Editing a nanobody against a ribosomal subunit interface protein

The target is the ribosomal subunit interface protein from Burkholderiaceae, possibly just one domain of it.

Target sequence: MRRTISDWTFRIMVEIQFENLPQSDAIEAAVNRFVMRLEATLCETTRCRVSVAADASRPVSGGPFFVHIEVDTPEKDLVSDEVSDIDVCVALLNAFHDMQTRARAHMRNERVALSACDRTLAGYRPRA

Starting nanobody, numbered sequentially along the chain: EVQLVESGGGLVQAGGSLRLSCVASGILTDDDIMAWYRQPPGNERDWVATIFESMISYADSVKGRFTVSRDNAKNTLYLQMNSLEPEDTATYYCWDYDEDIWGQGTLVTVSS

Modelled complex:
């Protein structure tokens, strides 16, 4: 094992809201793994809010599903576009990819030297 | 920059099997999120499956027939496709979540 990163307190508070569908341990587990990547990119994030909703206008639970993400940073709040898909796994993937893209753009604009935070301490490995 | 190259596509009869490969130019690890998508002729790109670490998710239309695996020593992502149907005809793409890059695709044609 490489040098442990447990010496840093960088886990953010993750809040997941389910609307028009039951709470799901599988969705929560997936969200947490995506949020780890956001933490690696953003460094000083305190809270991530994820809304997962089924379409209230349809009586059948077959979708579409809607995912929305908000992330608090010291400089400003980052907000994803609302992403929808017939498959909840795809909606989550695309929403988090959108937020990850926004997080990278935000950090580039801040022009902060983040060598201690963004590549090695958060467990993220850039491809060689 | 990272590049992805798919291969293994071809013509196969319904009920047959194919194994697709996606070779990455960089080193793959268990932390990488990779996915397979497919684009049927004249249609939009559809999600097929995603892998990260030991977690693998499949679209309902392929569950039980398709299997994703990763060989990090070979920097290769695989898609094993069994019990192929004409509706599986598409160009198959691999995608890297972190790099946001796509391969060039490999065509699979399933004849009845």
């Amino acid at each position: 094992m490489r040098r442990t990163i447990s010496d840093w307190t960088f886990r953010i508070m993750v809040e997941i809201q389910f609307e028009n569908l039951p709470q799901s341990d599988a969705i929560e587990a997936a969200v947490n793994r995506f949020v780890m990547r956001l933490e690696a990119t953003l460094c000083e994030t305190t809270r991530c809010r994820v809304s997962v909703a089924a379409d209230a206008s349809r009586p059948v639970s077959g979708g579409p599903f809607f995912v929305h993400i908000e992330v608090d940073t010291p400089e400003k709040d980052l907000v994803s576009d609302e992403v929808s898909d017939i498959d909840v796994c795809v909606a989550l993937l695309n929403a988090f990819h959108d937020m990850q893209t926004r997080a990278r753009a935000h950090m580039r604009n801040e022009r902060v030297a983040l060598s201690a935070c963004d590549r090695t301490l958060a467990g993220y490995r850039p491809r060689a | 920059e990272v590049q992805l190259v798919e291969s293994g596509g071809g013509l196969v009869q319904a009920g047959g099997s194919l194994r697709l490969s996606c070779v990455a130019s960089g080193i793959l690890t268990d932390d990488d999120i990779m996915a397979w998508y497919r684009q049927p002729p004249g249609n939009e790109r559809d999600w097929v499956a995603t892998i990260f670490e030991s977690m693998i998710s499949y679209a309902d239309s392929v569950k039980g027939r398709f299997t994703v695996s990763r060989d990090n020593a070979k920097n290769t992502l695989y898609l094993q496709m069994n019990s192929l149907e004409p509706e599986d005809t598409a160009t198959y793409y691999c995608w890297d979540y972190d790099e946001d890059i796509w391969g060039q695709g490999t065509l699979v044609t399933v004849s009845s």

Every structure and outcome here is a computer prediction, and nothing has been measured.

1. Is predicted binding worse or better with aspartate 98 to glutamate? This binder residue, in CDR3, forms a salt bridge with the target's Arg37 and a backbone hydrogen bond to its Arg104. Worse. The model cannot place the variant reliably. The charge is unchanged, so side-chain length probably matters here.

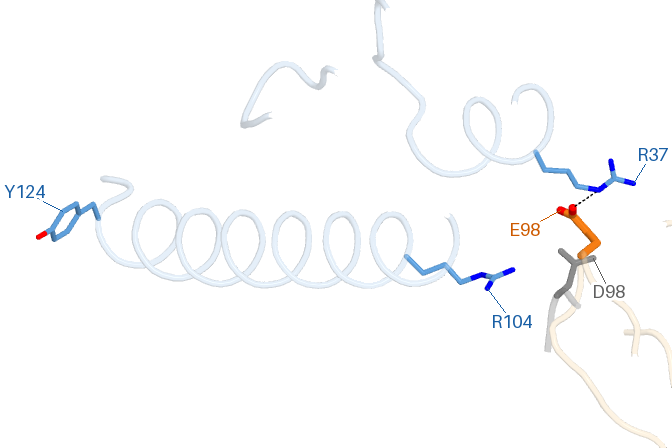
Aspartate 98 to glutamate near target Arg37 and Arg104, with the old side chain gray, the new one orange and target residues blue. Dashes in these pictures mark polar contacts in a single prediction; a bond that most other predictions lack is treated as absent in the text.

2. Is weaker binding expected from phenylalanine 52 to isoleucine together with serine 54 to aspartate? In the binder's CDR2, Phe52 rests against target Arg33 and Phe34, while Ser54 has no lasting contact. No, better binding is expected, and both edits are kept. Ile52 holds the same partners and Asp54 makes no consistent contact, so the contacts neither explain the gain nor assign it to one edit.

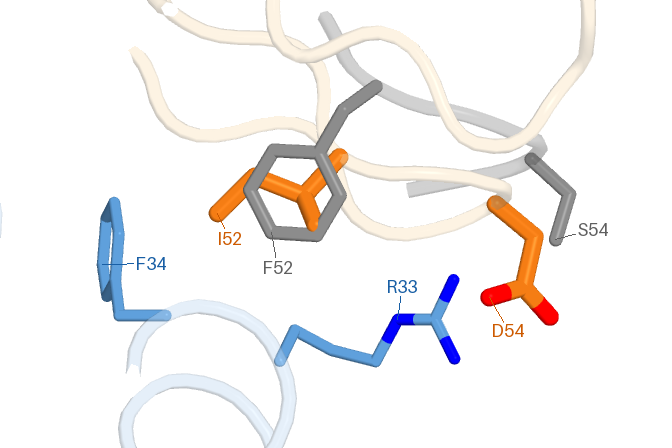
Phenylalanine 52 to isoleucine and serine 54 to aspartate, with target Arg33 and Phe34.

3. Which is predicted to bind more strongly, the best design so far or its tyrosine 97 to histidine variant? The binder's Tyr97, in CDR3, lies against target Phe34, Arg37, Leu93, Phe96 and His97 and hydrogen bonds to the Phe96 backbone. The best design so far, by a wide predicted margin. The variant finds no dependable placement. Histidine probably cannot both fill this largely hydrophobic site and reach the backbone.

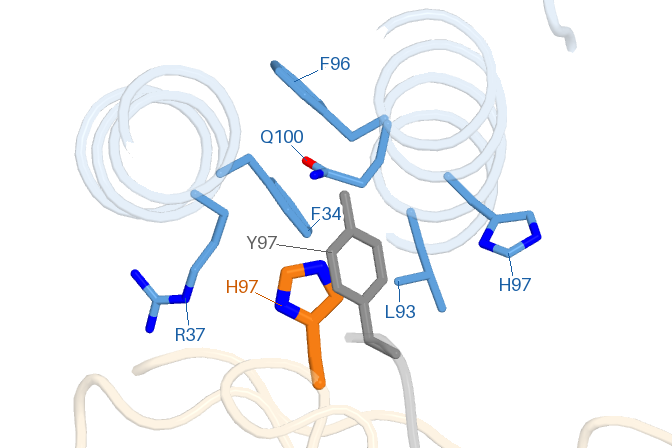
Tyrosine 97 to histidine among target Phe34, Leu93, Phe96 and His97.

4. Does modelled binding fall or rise with isoleucine 33 to glutamine plus tyrosine 97 to methionine? The binder's Ile33, in CDR1, touches target Phe34 and Arg37, which its Tyr97 also contacts. It falls steeply, leaving no trustworthy pose. Glutamine adds polarity beside a hydrophobic ring and methionine lacks tyrosine's ring and hydroxyl; either could be responsible.

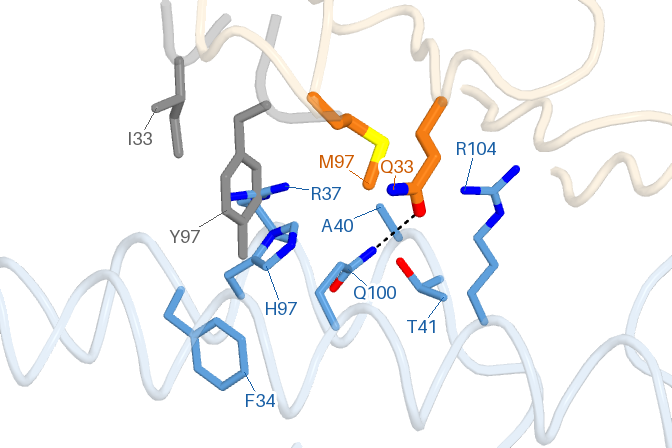
Isoleucine 33 to glutamine and tyrosine 97 to methionine, with target Phe34, Arg37 and His97.

5. Should we anticipate a drop in predicted binding from glutamate 53 to lysine with tyrosine 97 to arginine? The binder's Glu53, in CDR2, forms a salt bridge with target Arg33, and its Tyr97 occupies the site around target Phe96. Yes, much weaker binding is predicted. The model settles on no clear arrangement. Both edits bring positive charge toward target arginines, so repulsion is plausible.

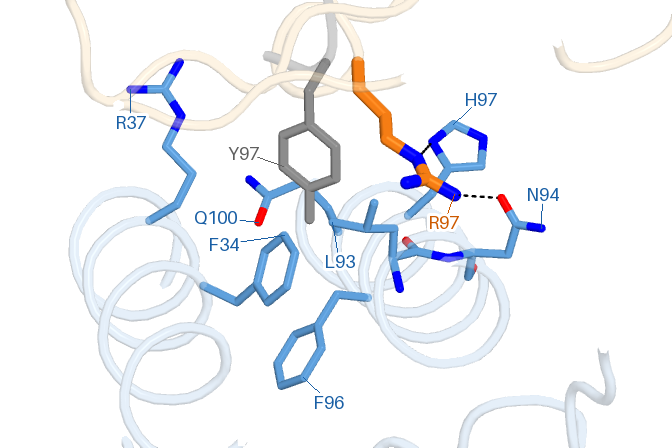
Tyrosine 97 to arginine amid target Phe34, Arg37, Leu93 and Phe96.

6. How does aspartate 98 to histidine rank against the best design so far? The binder's Asp98 pairs with target Arg37 and has a backbone hydrogen bond to target Arg104. The variant is predicted to be weaker. His98 makes only a backbone hydrogen bond to Arg37, and the binder shifts, with its Asp30 and Asp32 replacing Asp31 as partners of target Arg33. The short acidic side chain seems to help hold the binder in position.

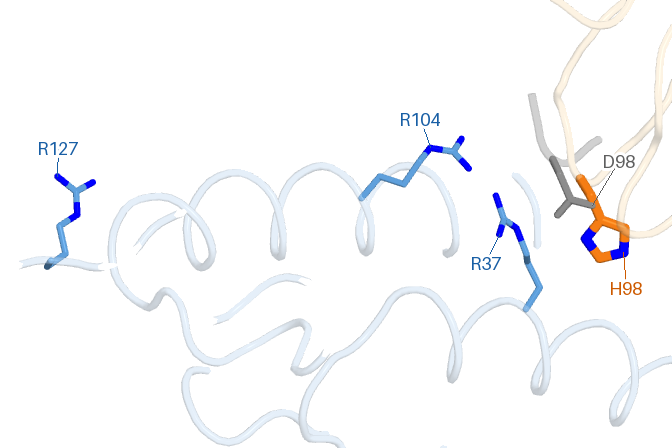
Aspartate 98 to histidine beside target Arg37 and Arg104.

7. Is computed binding worse or better with serine 57 to asparagine and tyrosine 97 to aspartate? The binder's Ser57, in CDR2, touches target Cys89, and its Tyr97 contacts target Phe34, Leu93 and Phe96, among others. Far worse, with no credible pose. Exchanging a large ring for a small charged group in hydrophobic surroundings is probably costly, though Asn57 may contribute.

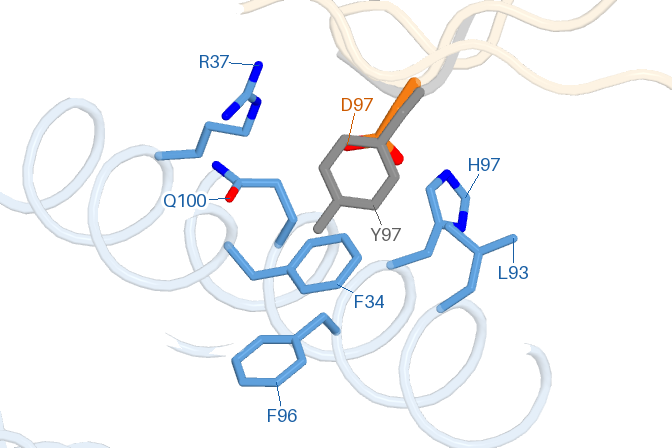
Tyrosine 97 to aspartate, overlaid on the earlier pose, with target Phe34, Leu93 and Phe96.

8. Would we expect aspartate 32 to threonine to weaken binding? The binder's Asp32, in CDR1, only grazes target Arg37. No, stronger binding is expected, and the edit is carried forward. Thr32 has no regular target contact. The binder's Tyr97 gains target Gln100, but its Tyr97 and Asp98 lose packing on Arg37, and its Asp31 loses a salt bridge to target Arg33. Any benefit looks indirect, perhaps through the loop's shape.

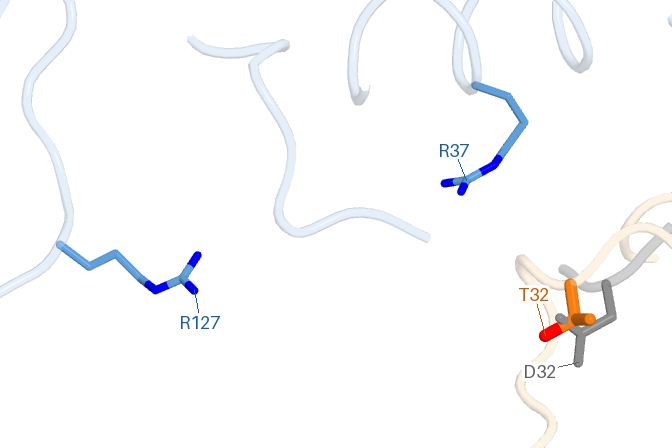
Aspartate 32 to threonine near target Arg37 and Arg127.

9. Which is predicted to bind more strongly, the best design so far or a variant with glycine 26 to phenylalanine and aspartate 31 to leucine? In the binder's CDR1, Gly26 has no steady contact and Asp31 just brushes target Arg37. The variant, which becomes the best design so far. Leu31 reaches target Met36 and the binder's Asp98 regains packing on Arg37, while Phe26 makes no lasting contact. Leucine against methionine is a plausible hydrophobic gain, but neither edit is tested alone.

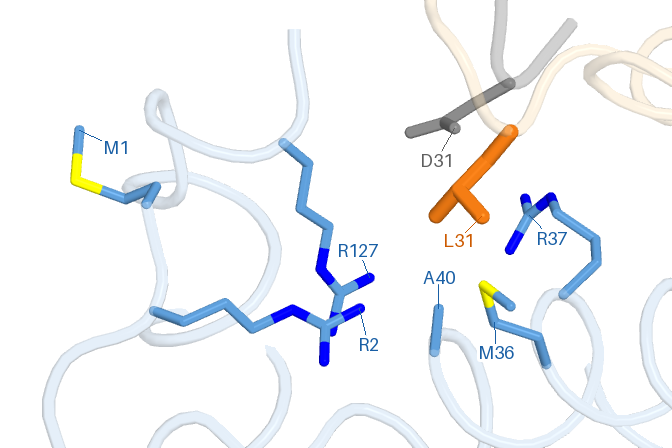
Aspartate 31 to leucine with target Met36, Arg37 and Ala40.

10. Does predicted binding suffer or improve with methionine 55 to isoleucine and serine 57 to aspartate? In the binder's CDR2, Met55 covers target Ala29, Ala30 and Arg33, and Ser57 meets target Cys89. It suffers greatly. Ile55 lets go of Ala30, and Asp57 stays against Cys89. Either the lost packing or the added charge might be the cause.

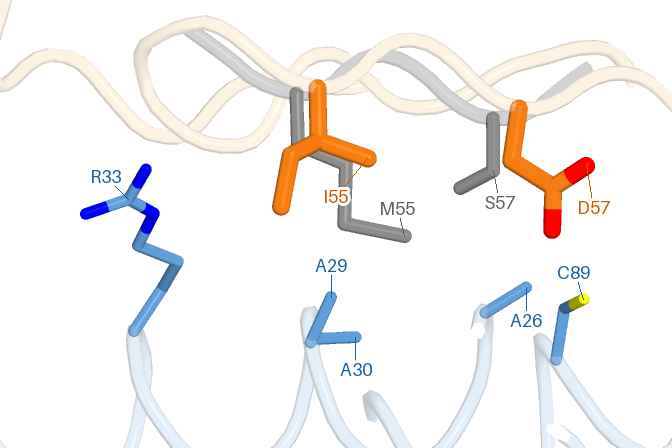
Methionine 55 to isoleucine and serine 57 to aspartate, with target Ala29, Ala30, Arg33 and Cys89.

11. Is a variant with serine 57 to aspartate alone, at the binder's contact with target Cys89, expected to bind less well? Yes, far weaker binding is predicted, so this edit suffices to explain the previous round. The contact survives, but a carboxylate probably pays to shed water beside the uncharged cysteine, and the target's Asp87 may repel it.

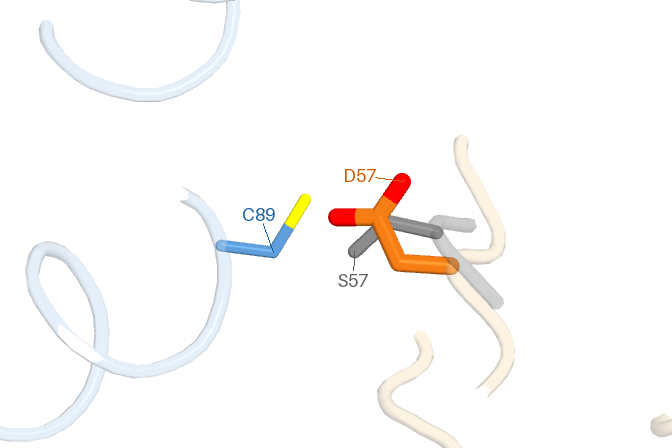
Serine 57 to aspartate beside target Cys89.

12. How does methionine 55 to isoleucine alone rank, given the binder methionine's contacts with target Ala29, Ala30 and Arg33? The two designs look equivalent in the model, and methionine stays. Ile55 loses Ala30, and the binder's Asp98 loses packing on target Arg37, at no evident cost. This patch seems tolerant of a different hydrophobic shape.

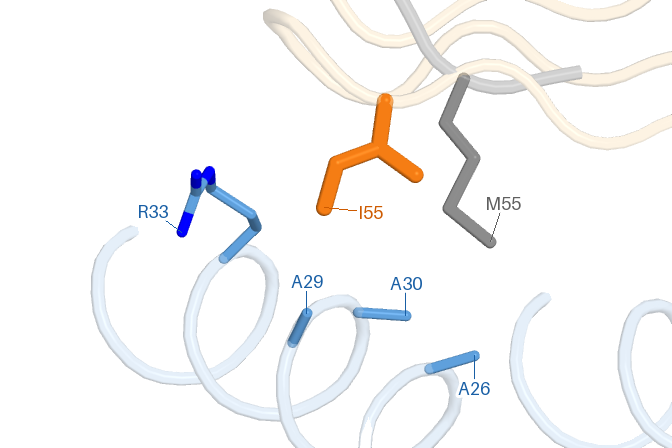
Methionine 55 to isoleucine with target Ala29, Ala30 and Arg33.

13. Is modelled binding worse or better with aspartate 30 to glutamate and isoleucine 33 to leucine? In the binder's CDR1, Asp30 has no consistent partner, while Ile33 sits against target Phe34 and Arg37. Much worse, and the variant cannot be placed with confidence. Both edits are chemically conservative. Isoleucine's branching may matter to the fit, but Glu30 cannot be excluded.

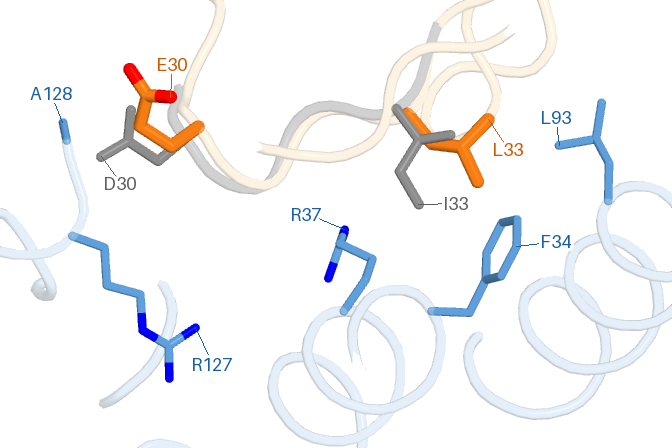
Aspartate 30 to glutamate and isoleucine 33 to leucine, overlaid on the earlier pose, with target Phe34 and Arg37.

14. Would we anticipate a loss of computed binding from isoleucine 52 to phenylalanine with glutamate 53 to lysine? The binder's Ile52 touches target Arg33 and Phe34; its Glu53 touches target Met36 and forms a salt bridge with Arg33. Yes, far weaker binding is predicted, and no reliable pose emerges. The starting design accommodates Phe52, so the charge reversal facing Arg33 is the likelier cause, though it is not isolated.

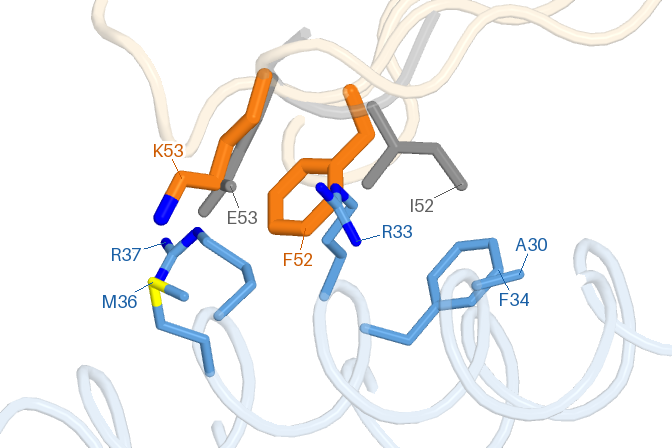
Isoleucine 52 to phenylalanine and glutamate 53 to lysine, overlaid on the earlier pose, with target Arg33, Phe34 and Met36.

15. Which is expected to bind more strongly, the best design so far or one with threonine 50 to tyrosine and aspartate 100 to asparagine? The binder's Thr50, in CDR2, skims target Leu93, and its Asp100, in CDR3, leans on target His97. The best design so far is predicted to be much stronger. Tyr50 packs against Leu93 and Asn100 keeps His97, but the binder's Asp54 loses a salt bridge it has by now formed with target Arg33, and its Tyr97 loses target Gln100 and a backbone hydrogen bond to His97. Added bulk or lost charge may unsettle the interface.

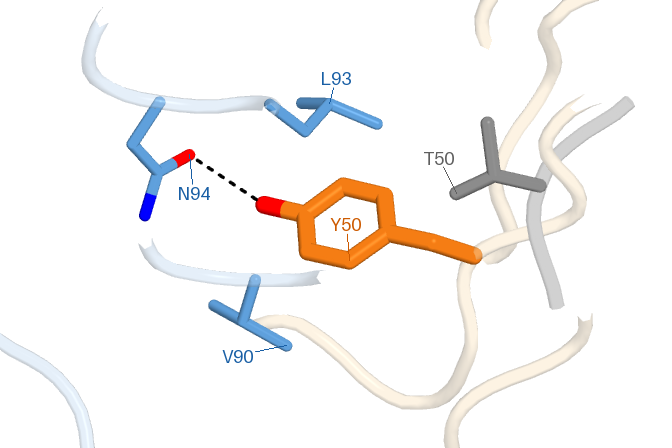
Threonine 50 to tyrosine near target Val90, Leu93 and Asn94.

16. Is predicted binding worse or better with isoleucine 52 to methionine, where the binder meets target Arg33 and Phe34? Worse. Met52 keeps both partners and adds target Ala30, so lost contact is not the explanation. A compact, less flexible side chain may simply fit better.

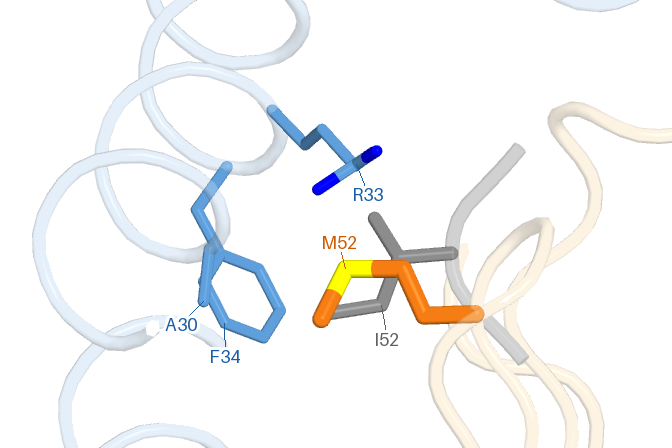
Isoleucine 52 to methionine with target Ala30, Arg33 and Phe34.

17. Would we expect methionine 55 to phenylalanine, on the binder residue covering target Ala29, Ala30 and Arg33, to bind less well? No, comparable binding is expected, and methionine remains. Phe55 keeps all three partners, although the binder's Ser57 leaves target Cys89 and its Asp98 loses packing on target Arg37. Again, the exact hydrophobic shape seems to matter little here.

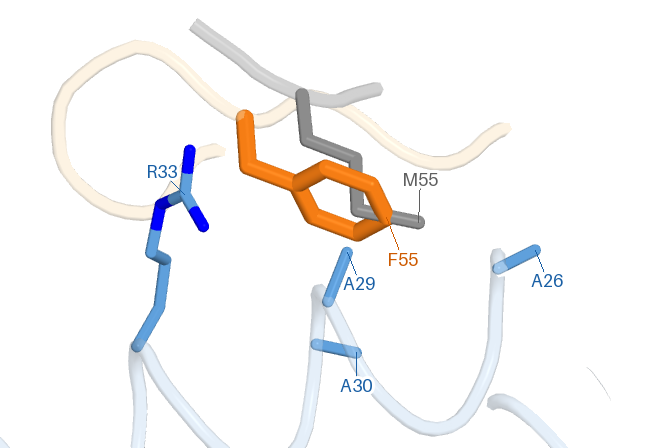
Methionine 55 to phenylalanine with target Ala29, Ala30 and Arg33.

18. How does isoleucine 52 to tryptophan rank, at the binder's contact with target Arg33 and Phe34? The best design so far is far stronger in the prediction. Trp52 keeps Phe34 but trades Arg33 for target Cys89. The binder's Asp54 loses its salt bridge to Arg33, and its Met55 loses target Ala29 and Ala30. The large ring probably pushes CDR2 away from the helix.

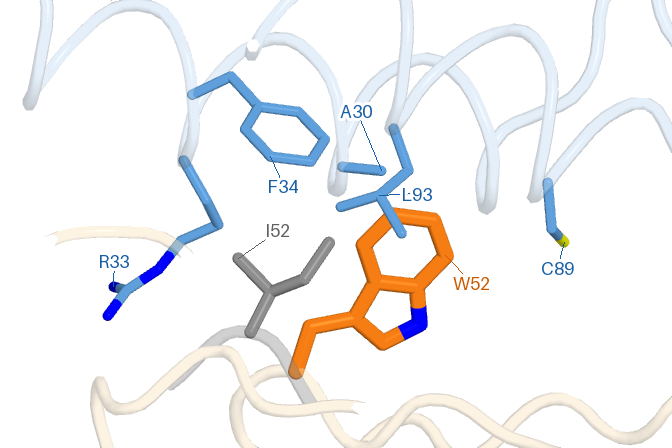
Isoleucine 52 to tryptophan among target Arg33, Phe34 and Cys89.

19. Is computed binding worse or better with aspartate 98 to tyrosine? The binder's Asp98 now forms salt bridges with both target Arg37 and Arg104. Far worse, with no convincing pose. Together with the glutamate and histidine results, this suggests that the site needs both negative charge and short reach.

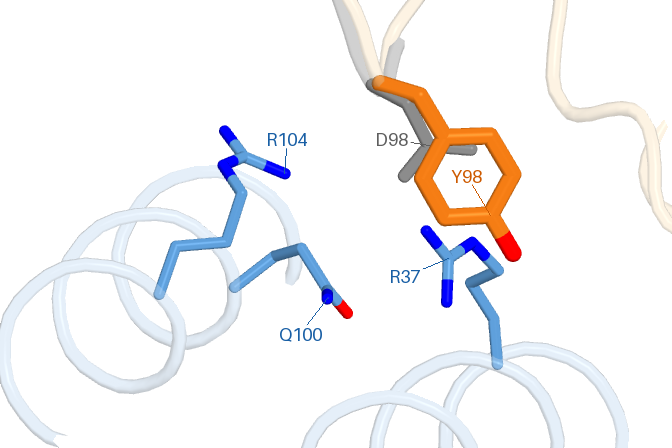
Aspartate 98 to tyrosine, overlaid on the earlier pose, with target Arg37, Gln100 and Arg104.

The best design overall comes from round 9 and carries Phe26, Leu31, Thr32, Ile52 and Asp54. It has a confidently modelled interface and is predicted to bind far better than the starting nanobody.

Final sequence: EVQLVESGGGLVQAGGSLRLSCVASFILTDLTIMAWYRQPPGNERDWVATIIEDMISYADSVKGRFTVSRDNAKNTLYLQMNSLEPEDTATYYCWDYDEDIWGQGTLVTVSS

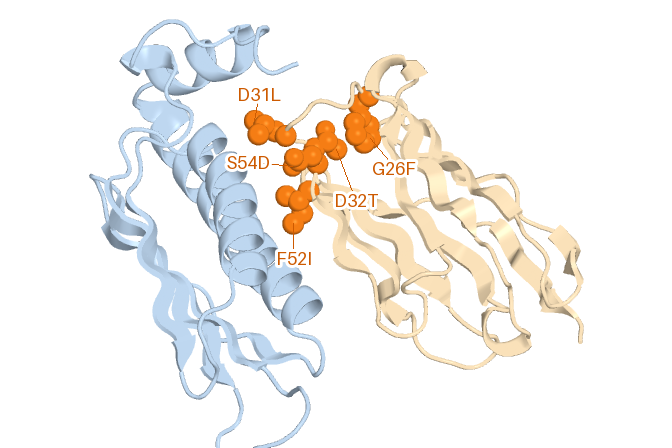
The final complex, with the target pale blue, the binder pale orange and side chains that differ from the start as orange spheres.

What, then, does this target want? The predictions favor hydrophobic packing on its helices, flanked by acids that meet its arginines. They favor tyrosine at binder position 97, against target Phe34, Leu93 and Phe96 and hydrogen bonded to the backbone. They favor aspartate at binder position 98 for target Arg37 and Arg104, and acids at 53 and 54 for target Arg33.

Around target Phe34 and Met36, the favored design uses Ile33, Ile52 and Leu31, while binder position 55 accepts methionine, isoleucine or phenylalanine. The binder's Trp47 and Trp95, never varied, cover target Val90 and Leu93 respectively. The predictions argue against replacing binder Tyr97 or Asp98, methionine or tryptophan at 52, aspartate at 57 and, on the evidence of paired edits only, positive charge facing the target's arginines.